Antibody mutations against the RNAP delta factor

A tyrosine projects from a helix of the RNAP delta factor of a Syntrophomonadaceae bacterium, offering its aromatic ring to an approaching binder. This protein is our target, and the binder is an antibody Fv made of VH and VL chains. All structures and effects described here are computed predictions, and none has been measured.

Target sequence: MQMGKKSEADWAYTIIEEKNGPVFVRDLIDEIIKRMNKSNDPKTSASIYTRINIDNRLVHIGEGYWVLRDK

Starting design: VH: EVKLVESGGGLVQPGGSLKLSCAASGITFSSYWMSWVRQTPEKRLEWVAYISSDGSKKYYPDTVKGRFTISRDNAKNSLYLQMSSLRSEDTAMYYCARSSTKHYPGGFMDVWGAGTTVTVSS VL: DIQMTQSPSSLSASLGGKVTITCKASQDIVFALAWYQHKPGKGPRLLIQYAFSLAPDIPSRFTGSGSGRDYSFSISNLEPEDIAIYYCLQFGSSSTFGGGTQLEIK

Predicted structure:
Amino acid sequence: MQMGKKSEADWAYTIIEEKNGPVFVRDLIDEIIKRMNKSNDPKTSASIYTRINIDNRLVHIGEGYWVLRDK
Amino acid sequence: EVKLVESGGGLVQPGGSLKLSCAASGITFSSYWMSWVRQTPEKRLEWVAYISSDGSKKYYPDTVKGRFTISRDNAKNSLYLQMSSLRSEDTAMYYCARSSTKHYPGGFMDVWGAGTTVTVSS
Amino acid sequence: DIQMTQSPSSLSASLGGKVTITCKASQDIVFALAWYQHKPGKGPRLLIQYAFSLAPDIPSRFTGSGSGRDYSFSISNLEPEDIAIYYCLQFGSSSTFGGGTQLEIK
């Protein structure tokens, strides 16, 4: 059985979960790029930023820090 | 479709008070953060207030903190700005706007009204 | 407090041409940037969100780019209805608008 691939937002969820605390969005984007072996360029980073902003499991708590939505 | 209509602007003396209203239609109003933004006579845009979707969180820049109060009535699809201790620097076109982000102190606005004018002069 | 320096303050260009407007933030804003068009008698219109993404129903001749502190906005194939004031907005820490750019054509 083939396991499904993680999206950028799925990776964001995983990274914040592993940290068990708030993650600064630049660190989050950089880690997603690393884990997904993506090109490190502004267009790719901006696309990831957009994916983070529209995912309902992820919540911005100010100053660029992101957490998982409780419940 | 989505429509925001401001009202309550007018001429007021320094030190006076004024309450602005914004009627929203075409959206599930209670799902969105809302903001007030003003354009000065010098054509600068300035954020003046944000309010969370349930009204529990309110944010202001230092320039208006303590003088302006943002509020909302989700049953009436209405946003408000109570302004007091008005100064000539508060003269501006005031816009009601829907914020596209949740939980930001501040954010960006994706839908705007046409504005209501506030003039503060003696 | 994040300062936004928008350049130029005014700009004149020919129909069918291309213009570029820049905004520089006083600190890294990590793509937390939007671009607006504002015409008299109307509310501002969102053009670009998240530094790169077109807002709904905005034509692709509007583009955004940049990263960190330095962001750019371009309009290609200029049309008469593009006469307006353009603003950037940072929303990474509260909200701060750039000073605006008046675009005139011809």

Numbering runs sequentially along each chain, without an antibody scheme. At the start, that tyrosine, target Tyr49, lies against VL Phe31 and VL Tyr50, and VL supplies most of the contacts. Each variant is made from and compared with the best design so far, the incumbent.

VH Tyr104→Arg, in CDR-H3, is predicted to weaken binding greatly. The tyrosine only grazes target His60, and with arginine the complex cannot be modelled reliably. So slight a contact does not explain the loss. Tyrosine stays.

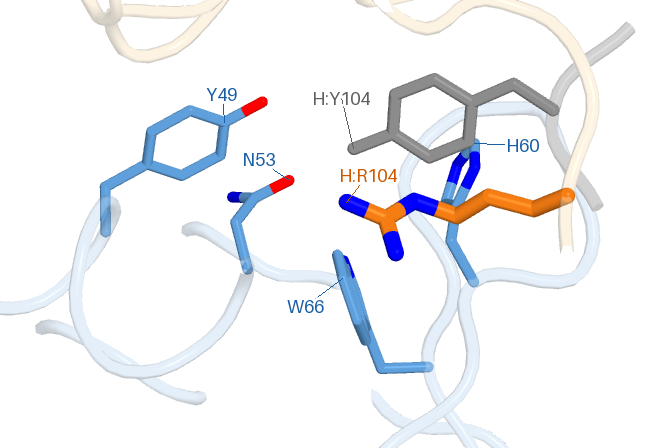
VH Tyr104→Arg laid onto the incumbent's pose, with the old side chain gray, the new one orange, and target Tyr49, Asn53, His60 and Trp66 blue. Only one of the repeated predictions is pictured each time, with dashes for its possible hydrogen bonds; the text counts only contacts that most of the models share.

With VL Ser53→Ala, in CDR-L2, predicted affinity is higher. Serine donates or accepts a hydrogen bond with target Thr50, whereas alanine makes no lasting contact. A hydroxyl must shed water to bond at an interface, and this bond may not repay that cost. The variant becomes the incumbent.

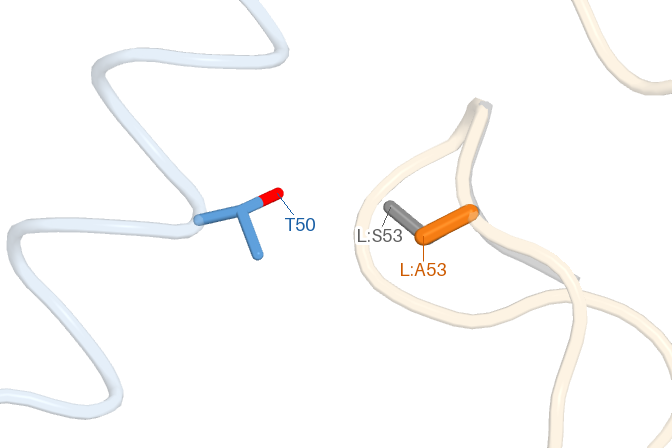
VL Ser53→Ala beside target Thr50.

VL Tyr50→Thr, in the same loop, is predicted to bind worse. The tyrosine rests against target Tyr49, Thr50 and Asn53. Threonine still touches target Tyr49 and hydrogen-bonds to target Thr50, while VL Phe31 gains contact with target Pro42, but the packing on target Asn53 is lost. A broad ring probably covers this helix better than a short polar side chain can, and it is retained.

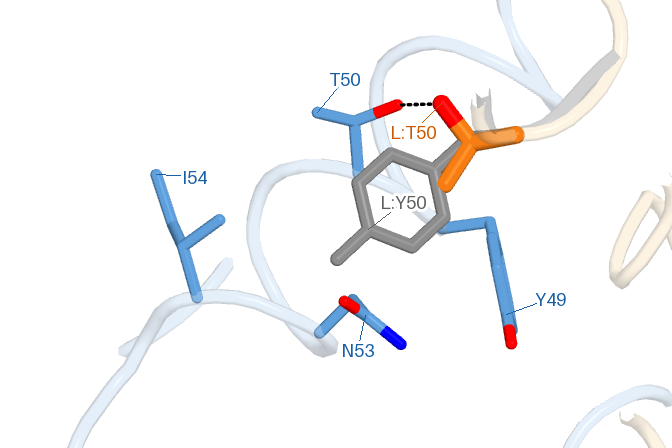
VL Tyr50→Thr with target Tyr49, Thr50, Asn53 and Ile54.

VL Val30→Phe, in CDR-L1, makes the modelled interface deteriorate sharply. Valine nestles against target Val25 and Arg26, and the phenylalanine variant has no dependable placement. Both residues are hydrophobic, so the likely problem is too little room for the ring. The mutation is dropped.

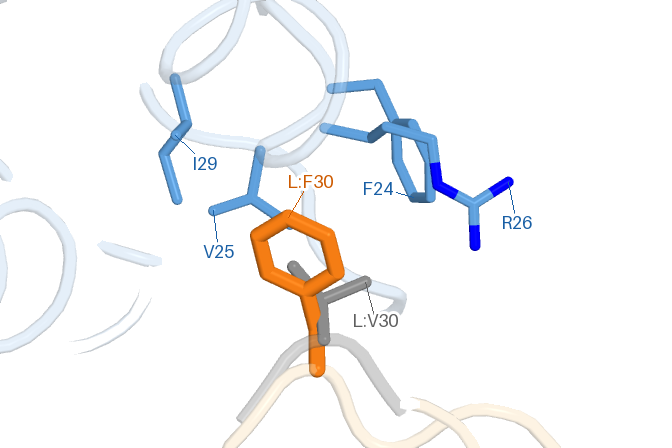
VL Val30→Phe with target Phe24, Val25, Arg26 and Ile29.

For VL Asp28→Gly, also in CDR-L1, predicted affinity is far lower. Aspartate forms a salt bridge with target Arg26, and without it the binding arrangement becomes uncertain. Glycine removes the complementary charge and may also loosen the loop. Aspartate is kept.

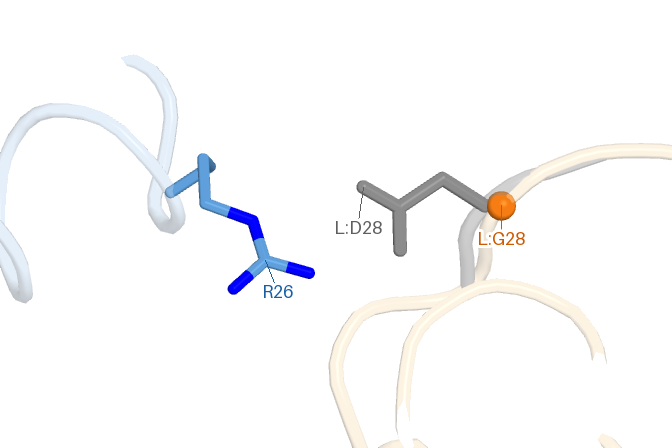
VL Asp28→Gly laid onto the incumbent's pose, next to target Arg26.

VL Val30→His is predicted to bind much more weakly. Valine's fit against target Val25 and Arg26 again gives way to a complex that cannot be placed with confidence. Histidine is more polar than phenylalanine, yet both fare badly, which points to ring bulk or shape as the shared difficulty. Valine remains.

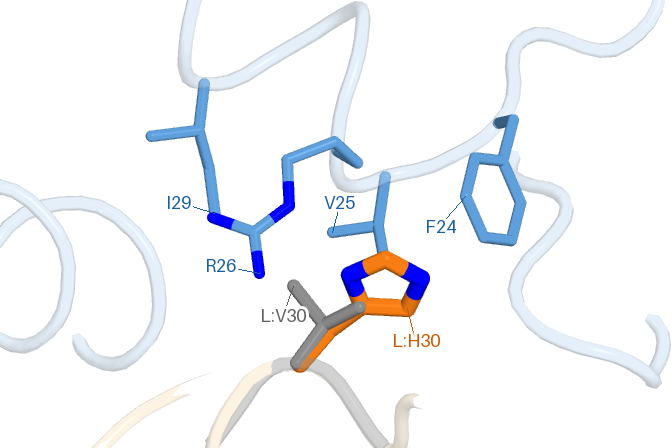
VL Val30→His laid onto the incumbent's pose, with target Phe24, Val25, Arg26 and Ile29.

VL Gly92→Leu, in CDR-L3, is predicted to strengthen binding greatly. Glycine merely brushes target His60, Glu63 and Gly64, while leucine settles against Gly64. A target glycine leaves its backbone accessible, and leucine plausibly covers that surface while making its own loop less flexible. This variant is the new incumbent.

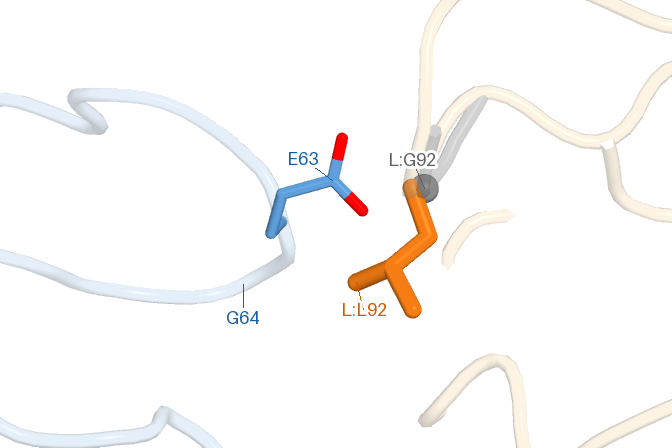
VL Gly92→Leu beside target Glu63 and Gly64.

With VL Phe52→Met, in CDR-L2, the modelled interface improves. Both side chains touch target Pro42, Lys43 and Ala46, so the contacts alone do not explain the gain. Flexible methionine may follow the helix surface more closely than a rigid ring. The mutation is carried forward.

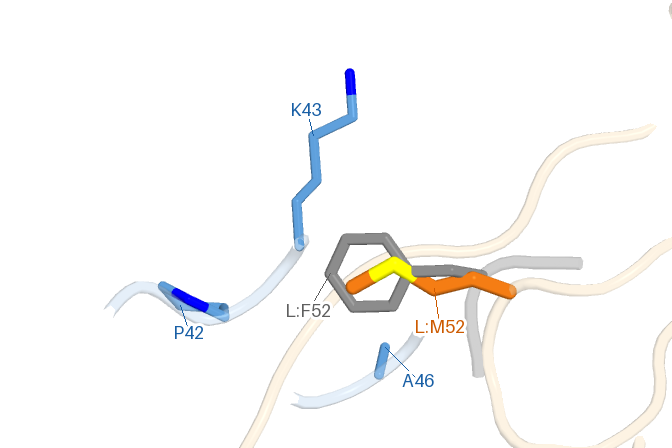
VL Phe52→Met with target Pro42, Lys43 and Ala46.

VL Phe91→Tyr, in CDR-L3, lowers predicted affinity. Either ring makes only glancing contact with target Tyr49 and His60, leaving the cause unclear. Perhaps the added hydroxyl is awkward to accommodate. The incumbent stands.

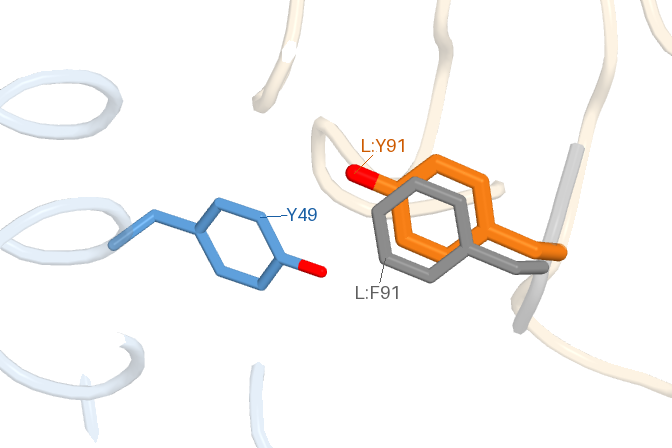
VL Phe91→Tyr near target Tyr49.

VH Tyr104→Gln leaves predicted affinity about the same. In the current incumbent, the tyrosine leans on target Ile61. Glutamine instead touches target Val59, and its backbone hydrogen-bonds to the backbones of target His60 and Gly62. One set of contacts seems to substitute for the other, and the mutation is not adopted.

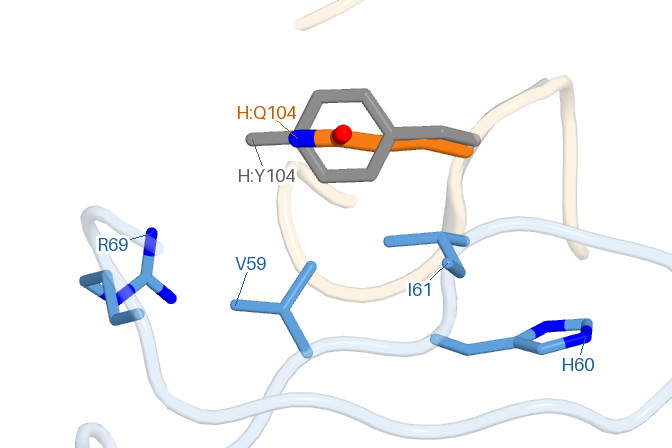
VH Tyr104→Gln with target Val59, His60, Ile61 and Arg69.

VL Phe31→Val, in CDR-L1, is predicted to bind far worse. Phenylalanine spans target Ile29, Ser45, Ala46 and Tyr49, but valine reaches only Ser45 and Ala46. Elsewhere, VL Ala32 now touches target Tyr49, VL Tyr50 hydrogen-bonds to target Asn53, and VL Ser93 presses on target Glu63. These additions apparently cannot replace a ring that bridges separate helical segments, so phenylalanine stays.

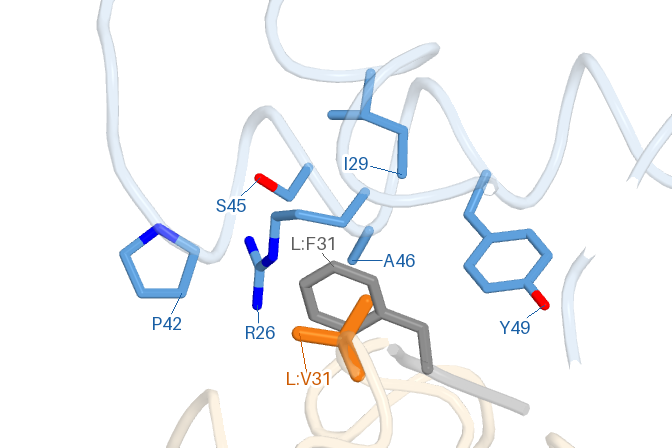
VL Phe31→Val with target Arg26, Ile29, Pro42, Ser45, Ala46 and Tyr49.

With VL Leu92→Ser, the modelled interface deteriorates markedly. In the incumbent, leucine covers target Gly64 and shares a backbone-to-backbone hydrogen bond with target Glu63. Serine hardly reaches either. Since serine has the same backbone groups, leucine's nonpolar bulk probably helps hold them in position, a reading that also fits the glycine result. Leucine is retained.

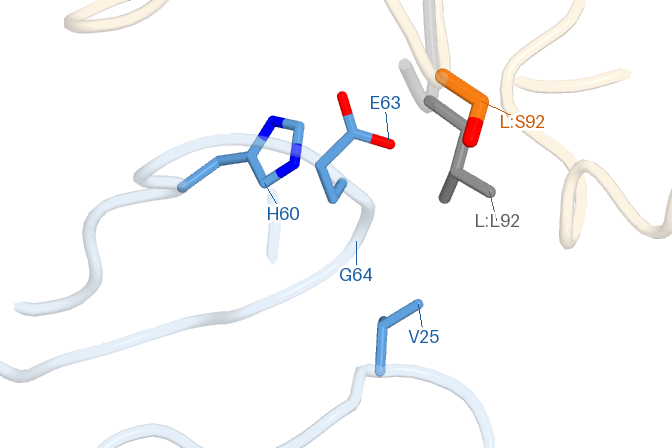
VL Leu92→Ser with target Val25, His60, Glu63 and Gly64.

VL Phe91→Asp is predicted to bind about as well as the incumbent. Like phenylalanine, aspartate only skims target Tyr49 and His60. Tolerance of so different a residue suggests that the ring contributes little, and that polarity alone cannot explain the earlier loss with tyrosine. The incumbent is unchanged.

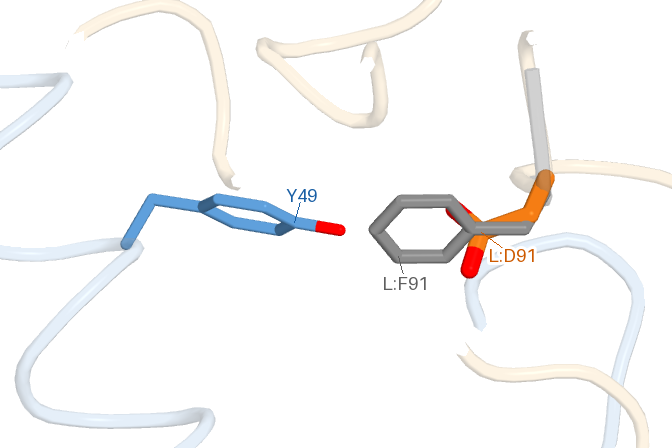
VL Phe91→Asp near target Tyr49.

VH Tyr104→Arg, repeated on the current incumbent, has little effect on predicted binding. Contact with target Ile61 is exchanged for packing on target Val59 and backbone hydrogen bonds with target His60 and Gly62, as with glutamine. The arginine also approaches the like charge of target Arg69, with no evident net penalty. The same mutation causes a large predicted loss in the starting design, so its effect depends on the rest of the binder, here on changes in VL. It is not carried forward.

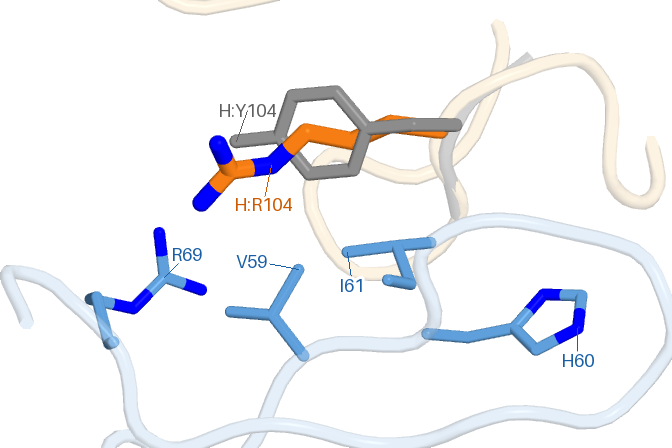
VH Tyr104→Arg with target Val59, His60, Ile61 and Arg69.

VL Met52→Gln is predicted to weaken binding severely. Methionine lies across target Pro42, Lys43 and Ala46, whereas glutamine yields no trustworthy model of the complex. The side chains are similar in length, and phenylalanine is also accommodated here, so the patch probably favors a nonpolar partner over an amide. Methionine stays.

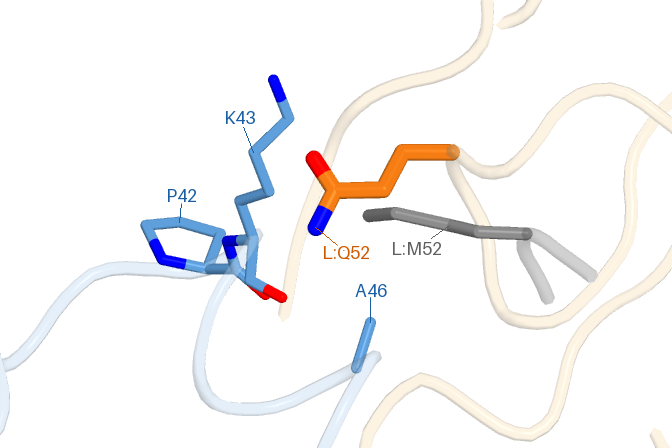
VL Met52→Gln with target Pro42, Lys43 and Ala46.

The best design overall is VL Phe52→Met + VL Ser53→Ala + VL Gly92→Leu. It is predicted to bind far more tightly than the start, and its interface is modelled with confidence.

Final design: VH: EVKLVESGGGLVQPGGSLKLSCAASGITFSSYWMSWVRQTPEKRLEWVAYISSDGSKKYYPDTVKGRFTISRDNAKNSLYLQMSSLRSEDTAMYYCARSSTKHYPGGFMDVWGAGTTVTVSS VL: DIQMTQSPSSLSASLGGKVTITCKASQDIVFALAWYQHKPGKGPRLLIQYAMALAPDIPSRFTGSGSGRDYSFSISNLEPEDIAIYYCLQFLSSSTFGGGTQLEIK

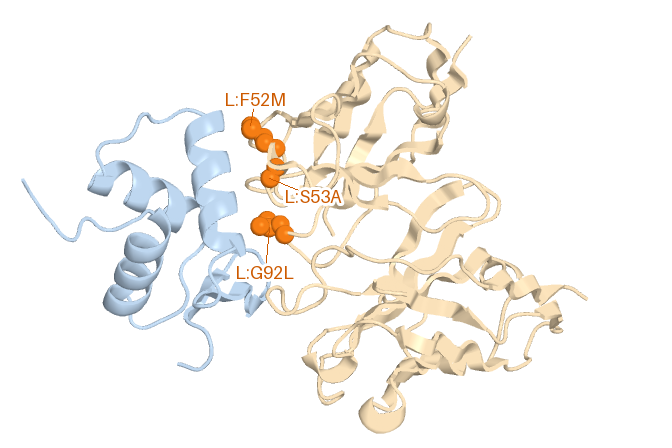
The final complex, with the target pale blue, the binder pale orange, and the side chains of VL Met52, Ala53 and Leu92 as orange spheres.

Against this target, the predictions favor an interface carried mainly by VL. Aromatic rings at VL 31 and 50 cover the helical surface around target Tyr49. An acid at VL 28 pairs with target Arg26, with a compact valine at VL 30 alongside. A flexible nonpolar side chain suits VL 52, alanine is preferred to serine at VL 53, and leucine at VL 92 covers target Gly64. In the final model, VH Lys102 also hydrogen-bonds to the backbone of target Asn53, Asp55 and Leu58, and VL Ser93 bonds to target Glu63, though no variant tests either position.

The predictions disfavor rings at VL 30, loss of the acid at VL 28, small side chains at VL 31, 50 and 92, glutamine at VL 52 and tyrosine at VL 91. VH 104 tolerates glutamine or arginine in the improved design, with no predicted gain. Overall, the models favor keeping the salt bridge and fitting nonpolar side chains to the available space over simply adding hydrogen bonds.